# Fitting an antibody to the charged and aromatic surface of Mod(Mdg4)-h53.6

This site on Mod(Mdg4)-h53.6, from the Culex pipiens complex, mixes acidic, basic and aromatic side chains across strands and loops. A binder has to cover that surface while compensating polar groups for the water they lose, and a charge that attracts one residue may repel its neighbour.

Target: MWYERELQFIENRRGGFSLKYRGYLFTTERRYNNTVNWVCNKNSNSKLRCPARCVTQGNRMIKFGKRRHNHGAVYGVVAKLPVEK

Starting antibody Fv: VH: DVQLQESGPSLVKPSQTLSLTCSVTGDSIIHKAWSWIRKFPGNRLEYMGYVIFRPFKHYNPSLKSRISITRDTSKNQYYLDLNSVTTEDTATYYCANNDNTYWGQGTLVTVSA VL: DIVLTQSPATLSVTPGNSVSLSCRASQSVGDFLHWYQQKSHESPRLLIKAASFRNSGIPSRFSGSGSGTDFTLSINSVETEDFGMYFCQQSFKDHQTFGGGTKLEIK

Backbone model:
Amino acid sequence: MWYERELQFIENRRGGFSLKYRGYLFTTERRYNNTVNWVCNKNSNSKLRCPARCVTQGNRMIKFGKRRHNHGAVYGVVAKLPVEK
Amino acid sequence: DVQLQESGPSLVKPSQTLSLTCSVTGDSIIHKAWSWIRKFPGNRLEYMGYVIFRPFKHYNPSLKSRISITRDTSKNQYYLDLNSVTTEDTATYYCANNDNTYWGQGTLVTVSA
Amino acid sequence: DIVLTQSPATLSVTPGNSVSLSCRASQSVGDFLHWYQQKSHESPRLLIKAASFRNSGIPSRFSGSGSGTDFTLSINSVETEDFGMYFCQQSFKDHQTFGGGTKLEIK
């Protein structure tokens, strides 16, 4: 399901891109003509491997993947955190 | 509050480039999309496009070879350049924020010899 | 292009009466249809976002309904300050489009 939201886009210093949404950061996973697939920036963290993903279309449309973040946001409510060893 | 104000020439000759500035106060332009929209005589509105940064921008396909939307984040301004204008480009030009909740007052640009 | 067709083109109404304005899309836009008012010599004013949500500061006499292809803006008990142009706009695609407008005028 698509939602229309205020989205913030960050150009990283070497030409990569980040999406900031609701206290979470996402990095580009794949870009298409008018859509971008994003993955949580904590996906590359070897202990967290956060599986949260989303897709944006243009500058205001976002669709969330089925998997939730496994860590807290800066100002968000943490729904569930896995216990890791 | 967010305020937007258009500035630029009110008269442009055919074949020249129409160049407008939108000055934004009360919000930063750096991480959000900002738009240009125009209204023709006869009350027809046309969405022209938006810019964040390369490659996150969009131009109306009917204008894509003629339009450029750019920005200067240090001045908190963004710009419209429309090349090779004709009398059909006579319109009131508006700048607007991401979700069109804030609009500039509009500037009429007339294209005539 | 997604074409938005507004009807009627002109609607004459006596203040105090209620009206409905129609916007029909050439293909589904989900709920991503917005309504604007523009009075003479003013900038457009966002009234209704996402088909049915009033923008901040918009009087409750304005309401929106519909989804997909058929959308309605309703104004209960029209007031004299409501006369002007009304436009619908879709944001489902980056190639955003506006309807041709409905002029609401005093009868």
């Amino acid at each position: 399901m698509w939602y229309e939201r205020e989205l913030q886009f960050i150009e990283n210093r070497r030409g990569g891109f980040s999406l900031k949404y609701r206290g979470y950061l996402f990095t580009t996973e794949r870009r298409y003509n008018n859509t971008v697939n994003w993955v949580c920036n904590k996906n590359s963290n070897s202990k967290l491997r956060c599986p949260a993903r989303c897709v944006t279309q243009g500058n205001r449309m976002i669709k969330f993947g089925k998997r939730r973040h496994n860590h807290g946001a800066v100002y968000g409510v943490v729904a569930k955190l896995p216990v890791e060893k | 509050d967010v305020q937007l104000q258009e500035s630029g020439p009110s008269l442009v000759k055919p074949s020249q480039t129409l160049s407008l500035t939108c000055s934004v106060t009360g919000d930063s332009i750096i991480h959000k999309a900002w738009s240009w929209i125009r209204k023709f005589p006869g009350n027809r509105l046309e969405y022209m496009g938006y810019v964040i940064f390369r490659p996150f921008k969009h131009y109306n396909p009917s204008l894509k070879s003629r339009i450029s939307i750019t920005r200067d984040t240090s001045k908190n301004q963004y710009y419209l350049d429309l090349n090779s204008v004709t009398t059909e480009d006579t319109a009131t030009y508006y700048c607007a924020n991401n979700d069109n909740t804030y609009w500039g007052q509009g500037t009429l640009v007339t294209v005539s010899a | 292009d997604i074409v938005l067709t507004q009807s009627p083109a002109t609607l004459s109404v006596t203040p105090g009466n209620s009206v409905s304005l129609s916007c029909r899309a050439s293909q589904s836009v989900g709920d991503f249809l917005h309504w604007y008012q523009q009075k003479s010599h003013e900038s457009p004013r966002l009234l209704i976002k996402a088909a049915s949500f009033r923008n901040s500061g918009i009087p409750s006499r304005f309401s929106g309904s519909g989804s997909g292809t058929d959308f309605t803006l309703s104004i209960n008990s029209v007031e004299t300050e409501d006369f002007g142009m009304y436009f619908c706009q879709q944001s489902f695609k980056d190639h955003q489009t506006f309807g041709g407008g409905t002029k609401l005028e005093i009868k």

All structures and outcomes here are computed, with nothing measured experimentally. HC and LC mark the antibody's heavy and light chains, and residues without a prefix belong to the target. Numbering is sequential along each chain. Each step makes a replacement in the current lead, initially the starting design, and is judged against it.

## 1. HC D99L

HC Asp99, in CDR-H3, only grazes Arg60. With leucine, predicted binding is stronger, and this becomes the current lead. The new side chain lies against Arg5, Glu6 and Arg60, probably covering their aliphatic stems while removing a negative charge near Glu6.

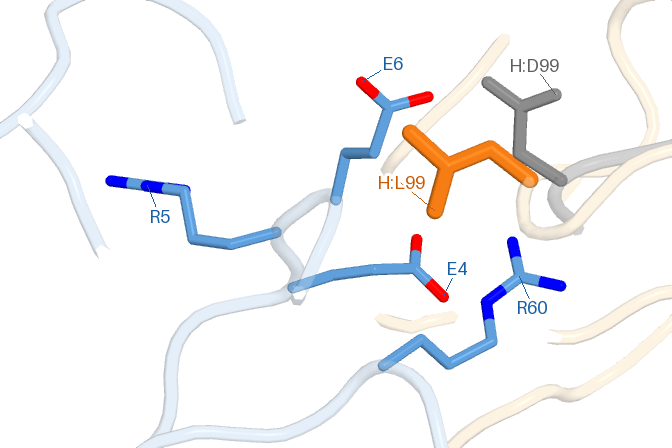
HC D99L is shown with the old side chain gray, the new one orange, and target Glu4, Arg5, Glu6 and Arg60 blue. Dashes in these pictures mark polar contacts in a single prediction; the text goes by what most predictions agree on, which may be fewer bonds.

## 2. HC F56V

In CDR-H2, HC Phe56 rests on Phe17, Val36 and Trp38. Valine is predicted to diminish binding. It reaches only Phe17 and seems too short to span this hydrophobic patch.

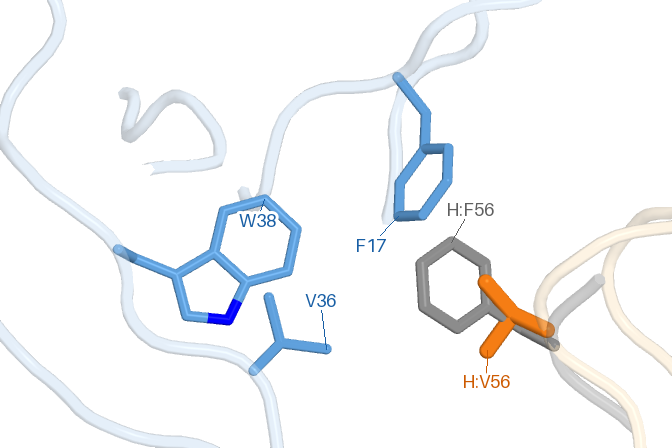
HC F56V beside Phe17, Val36 and Trp38.

## 3. LC F92D

LC Phe92, in CDR-L3, hydrogen-bonds to Gln57 through its backbone. The replacement is predicted to be damaging. That bond survives, but LC Phe32 loses contact with Tyr3, so the ring at LC position 92 may help position its neighbours.

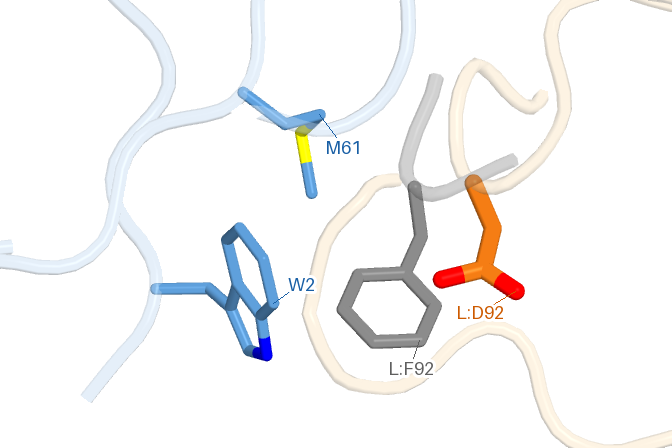
LC F92D with Trp2 and Met61.

## 4. LC S91D

LC Ser91, also in CDR-L3, hydrogen-bonds to Glu4 and touches Arg60. Predicted binding is far weaker with aspartate. The complex cannot be modelled reliably, so its contacts are unknown, though repulsion from Glu4 is a plausible cause.

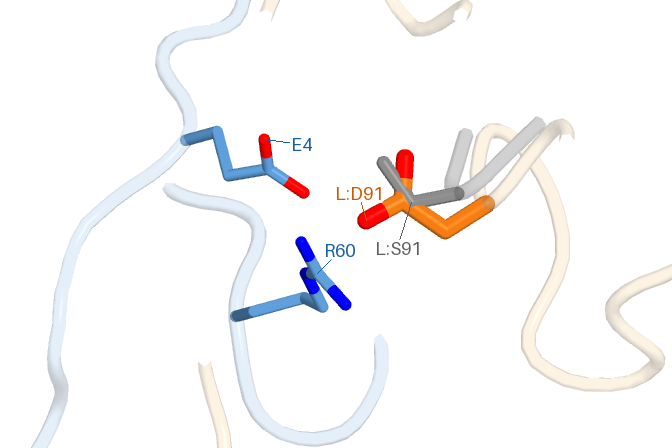
LC S91D laid onto the earlier design's pose, with Glu4 and Arg60.

## 5. HC H31V

HC His31, in CDR-H1, contacts Gln8 and Ile10, and bonds to the Phe9 backbone through both its main chain and its side chain. Valine weakens predicted binding. The main-chain pairing and Gln8 contact remain, so the cost probably lies in losing the imidazole's hydrogen bond and its reach to Ile10.

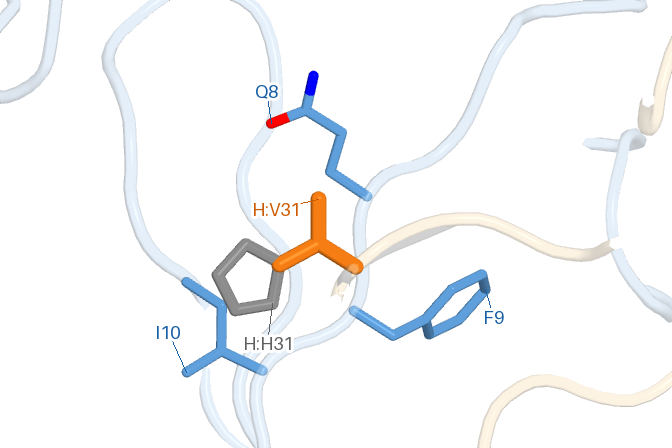
HC H31V beside Gln8, Phe9 and Ile10.

## 6. LC D94E

LC Asp94, in CDR-L3, skims Asn34, Gly58 and Asn59. Glutamate is predicted to boost binding and is carried forward. It settles against Gly58, suggesting that the extra methylene supplies useful reach at the same charge.

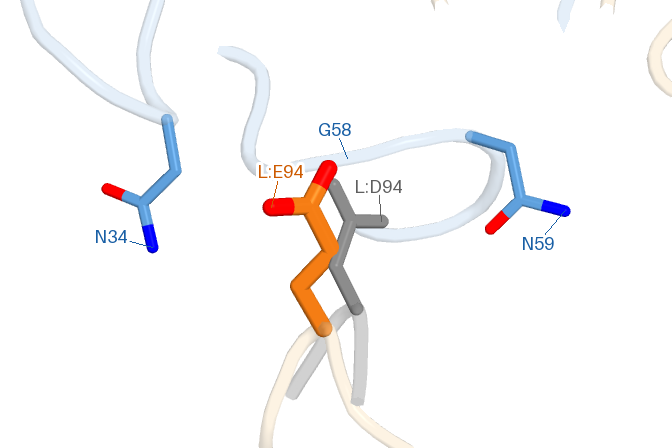
LC D94E with Asn34, Gly58 and Asn59.

## 7. HC F56I

In the current lead, HC Phe56 touches Phe9 as well as Phe17, Val36 and Trp38. Predicted binding is weaker with isoleucine, which keeps no consistent target contact. Taken with valine, this suggests that the patch needs a broad ring more than hydrophobicity alone.

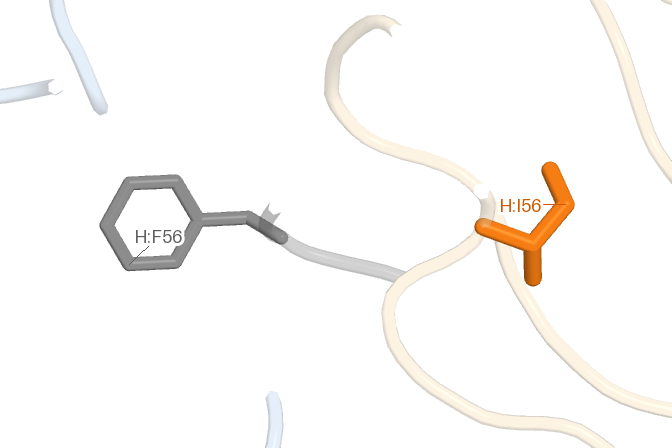
HC F56I with the old binder laid onto the new pose and no target residue close enough to draw.

## 8. LC S91F

This replacement removes the hydroxyl of LC Ser91, which bonds to Glu4 beside Arg60. It is predicted to diminish binding. The ring contacts Glu4, Arg60 and Met61, but the hydrogen bond goes and LC Phe32 loses Glu4. The added bulk apparently does not make up for serine's close polar fit.

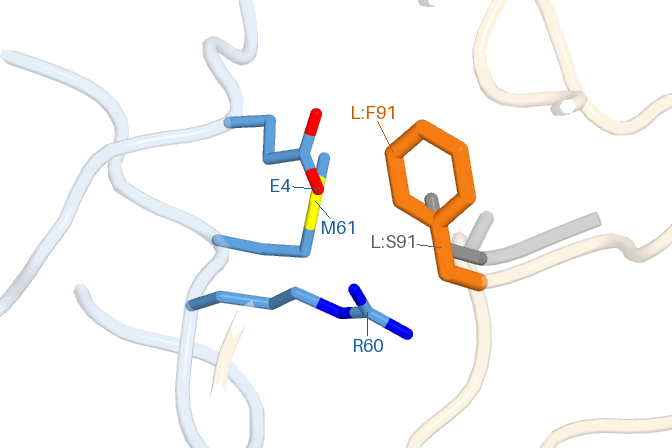
LC S91F among Glu4, Arg60 and Met61.

## 9. HC L99R

HC Leu99 lies against Arg5, Glu6 and Arg60. Arginine here is predicted to be damaging. It leaves those partners to touch Glu4 and hydrogen-bond to the Lys85 backbone, which seems a poor exchange for leucine's nonpolar packing.

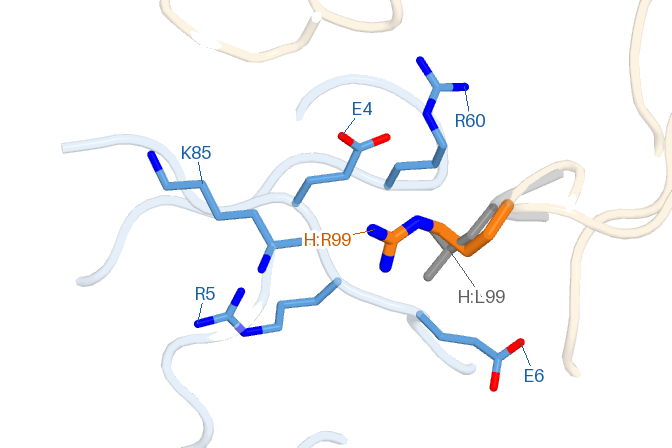
HC L99R with Glu4, Arg5, Glu6, Arg60 and Lys85.

## 10. HC L99T

The same leucine, spanning Arg5, Glu6 and Arg60, now becomes threonine. Predicted binding is much weaker. Only a glancing contact with Arg60 remains, as with the original aspartate, so this position appears to need both length and nonpolar character.

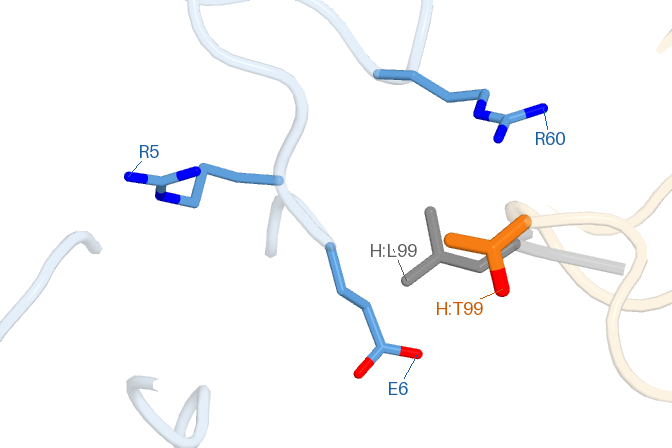
HC L99T beside Arg5, Glu6 and Arg60.

## 11. LC F32L

LC Phe32, in CDR-L1, covers Trp2, Tyr3, Glu4 and Met61. Leucine is predicted to diminish binding. It keeps Glu4 and Met61 but loses the aromatic partners, which points to a role for contact between rings.

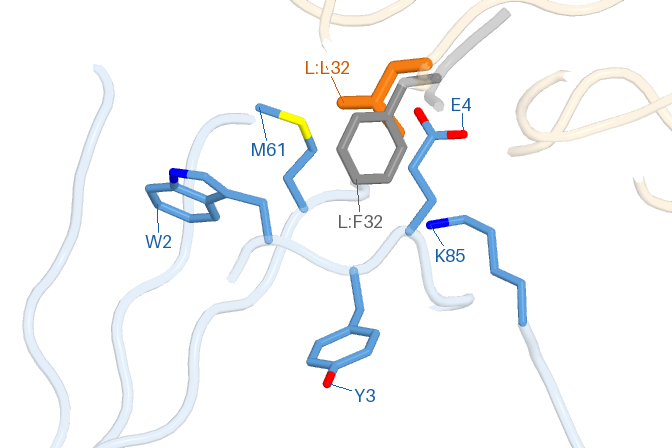
LC F32L with Trp2, Tyr3, Glu4, Met61 and Lys85.

## 12. HC N98E

HC Asn98, in CDR-H3, sits against Asn59 and hydrogen-bonds to its side chain and backbone. With glutamate, predicted binding is weaker. A backbone bond to Asn59 is present, but the new carboxylate lies near Glu6. Repulsion and the loss of the amide's bonds probably both contribute.

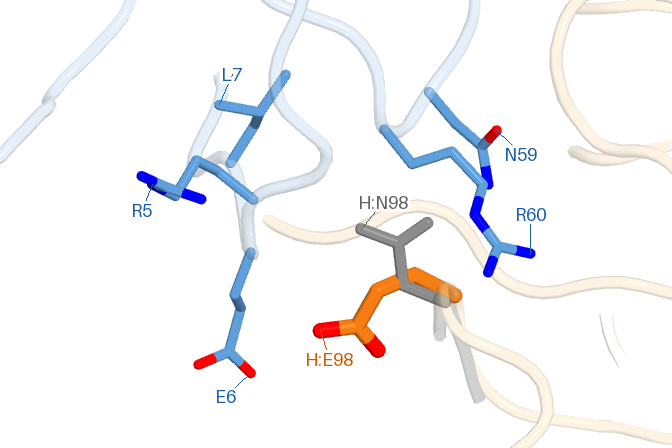
HC N98E with Arg5, Glu6, Leu7, Asn59 and Arg60.

## 13. HC K32R

HC Lys32, in CDR-H1, touches Gln8 and forms a salt bridge with Glu6. The replacement is predicted to be damaging. Arginine preserves these interactions, while elsewhere HC Pro55 gains Arg31 and LC Phe53 loses Lys85. The contacts offer no clear explanation.

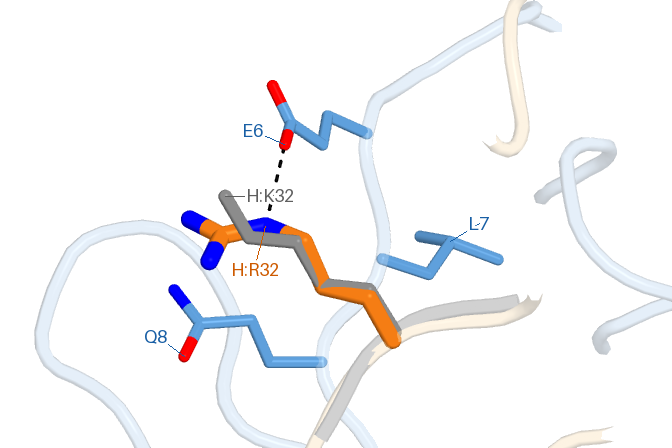
HC K32R beside Glu6, Leu7 and Gln8.

## 14. LC H34R

LC His34, in CDR-L1, hydrogen-bonds to Glu4. Arginine is predicted to be tolerated, with binding about unchanged, and the current lead keeps histidine. The arginine forms a salt bridge with Glu4 but also approaches Arg60, so attraction and repulsion may cancel.

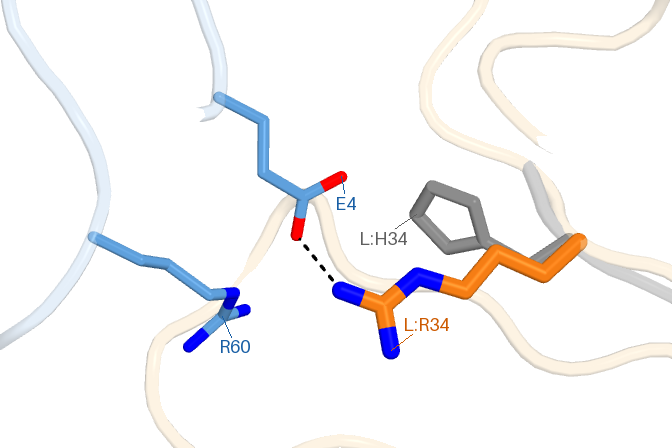
LC H34R with Glu4 and Arg60.

## 15. LC Q89D

LC Gln89, in CDR-L3, makes marginal contact with Arg60. Aspartate gives weaker predicted binding. It finds no lasting partner on the target, while HC Leu99 loses Arg5 and LC Phe53 loses Lys85, hinting at an indirect effect on the loops.

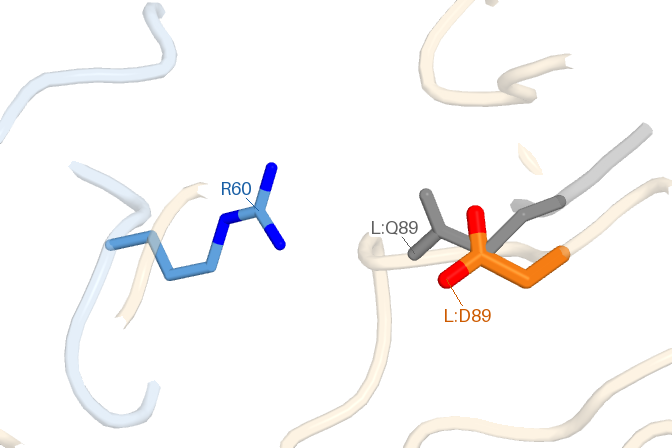
LC Q89D with Arg60.

## 16. LC S91N

Asparagine puts an amide where LC Ser91 meets Glu4 and Arg60. This is predicted to diminish binding. The Glu4 hydrogen bond and Arg60 contact persist, but neighbouring contacts shift, with HC Leu99 trading Arg5 for Glu4. The cause is uncertain, although every variant tried here fits a preference for a small side chain.

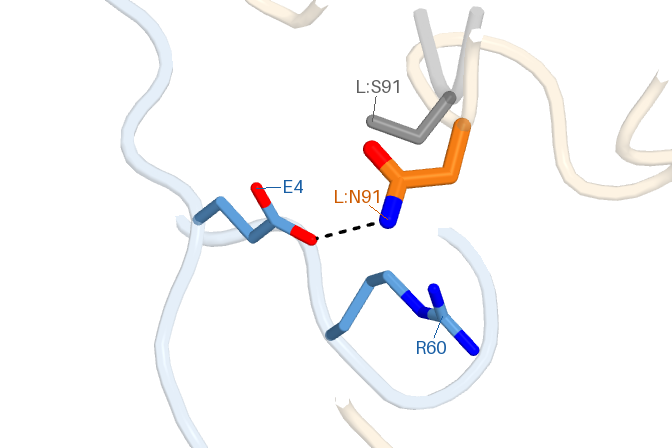
LC S91N beside Glu4 and Arg60.

## 17. HC Y50T

HC Tyr50, in CDR-H2, lies over Gly58 and Asn59 and hydrogen-bonds to the Asn59 backbone. Threonine is predicted to be advantageous and joins the current lead. It hardly reaches Asn59, and light-chain contacts with Gln57 and Arg60 are lost, but the HC Phe56 backbone now bonds to Asn59. A smaller residue may let CDR-H2 settle better, though the contacts explain the gain only partly.

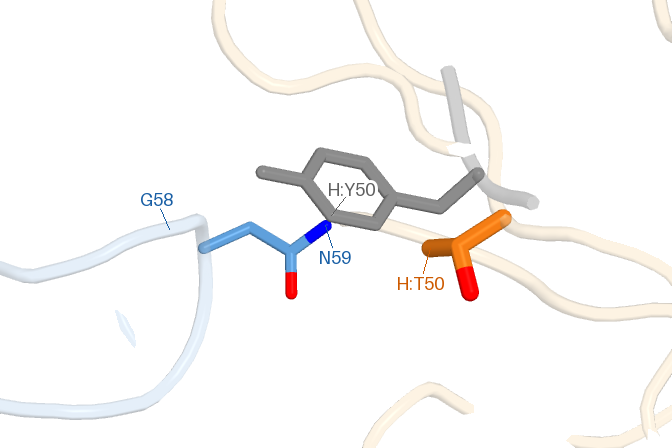
HC Y50T with Gly58 and Asn59.

## 18. HC I52K

HC Ile52, in CDR-H2, leans on Phe9. Lysine is predicted to diminish binding greatly. It still touches Phe9, and new hydrogen bonds appear on the light chain, but HC Phe56 loses Val36 and Trp38. A charge beside this hydrophobic cluster probably disrupts its packing and is costly to desolvate.

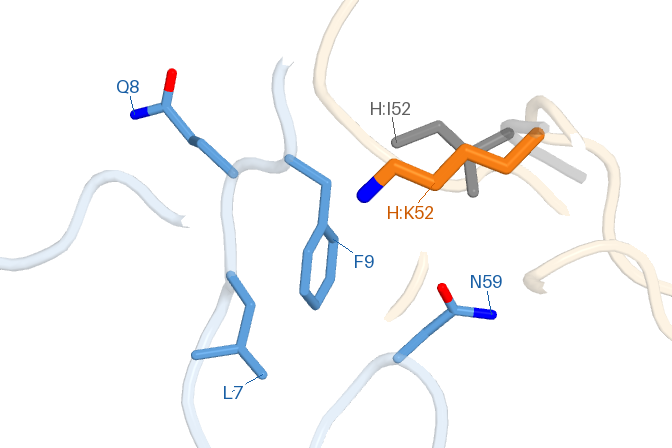
HC I52K with Leu7, Gln8, Phe9 and Asn59.

## The resulting design

The best design combines HC D99L, LC D94E and HC Y50T. Its predicted binding is far stronger than that of the starting Fv, and its interface is modelled with moderate confidence.

Final sequence: VH: DVQLQESGPSLVKPSQTLSLTCSVTGDSIIHKAWSWIRKFPGNRLEYMGTVIFRPFKHYNPSLKSRISITRDTSKNQYYLDLNSVTTEDTATYYCANNLNTYWGQGTLVTVSA VL: DIVLTQSPATLSVTPGNSVSLSCRASQSVGDFLHWYQQKSHESPRLLIKAASFRNSGIPSRFSGSGSGTDFTLSINSVETEDFGMYFCQQSFKEHQTFGGGTKLEIK

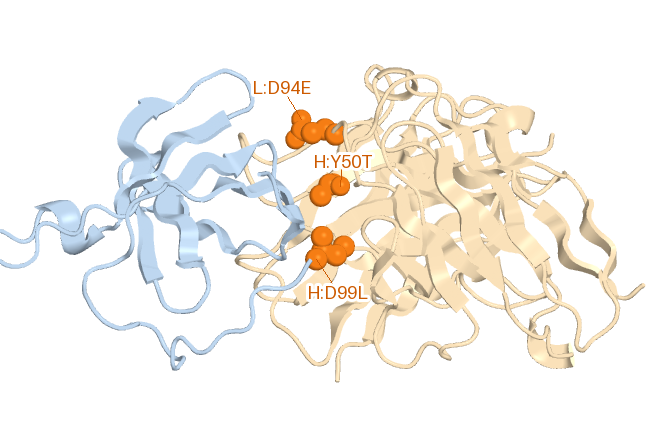
The whole final complex has the target in pale blue, the binder in pale orange, and side chains that differ from the start as orange spheres.

## What this target wants

The predictions favor aromatic rings on the hydrophobic patches: HC Phe56 over Phe9, Phe17, Val36 and Trp38, with nonpolar HC Ile52 alongside, and LC Phe32 against Trp2 and Met61. HC Phe53 also contacts the first patch, but its contribution is untested. Even among charged Arg5, Glu6 and Arg60, the preferred residue is nonpolar HC Leu99.

The favored polar contacts are specific: HC His31 to the Phe9 backbone, HC Lys32 to Glu6, HC Asn98 to Asn59, and small, neutral LC Ser91 to Glu4. LC position 34 accepts histidine or arginine. Near Gly58 and Asn59, the models prefer the longer LC Glu94 and the smaller HC Thr50.

The predictions argue against swapping the tested rings for aliphatic side chains, enlarging LC Ser91, putting lysine at HC position 52, or introducing acids at HC position 98 and LC positions 89, 91 and 92.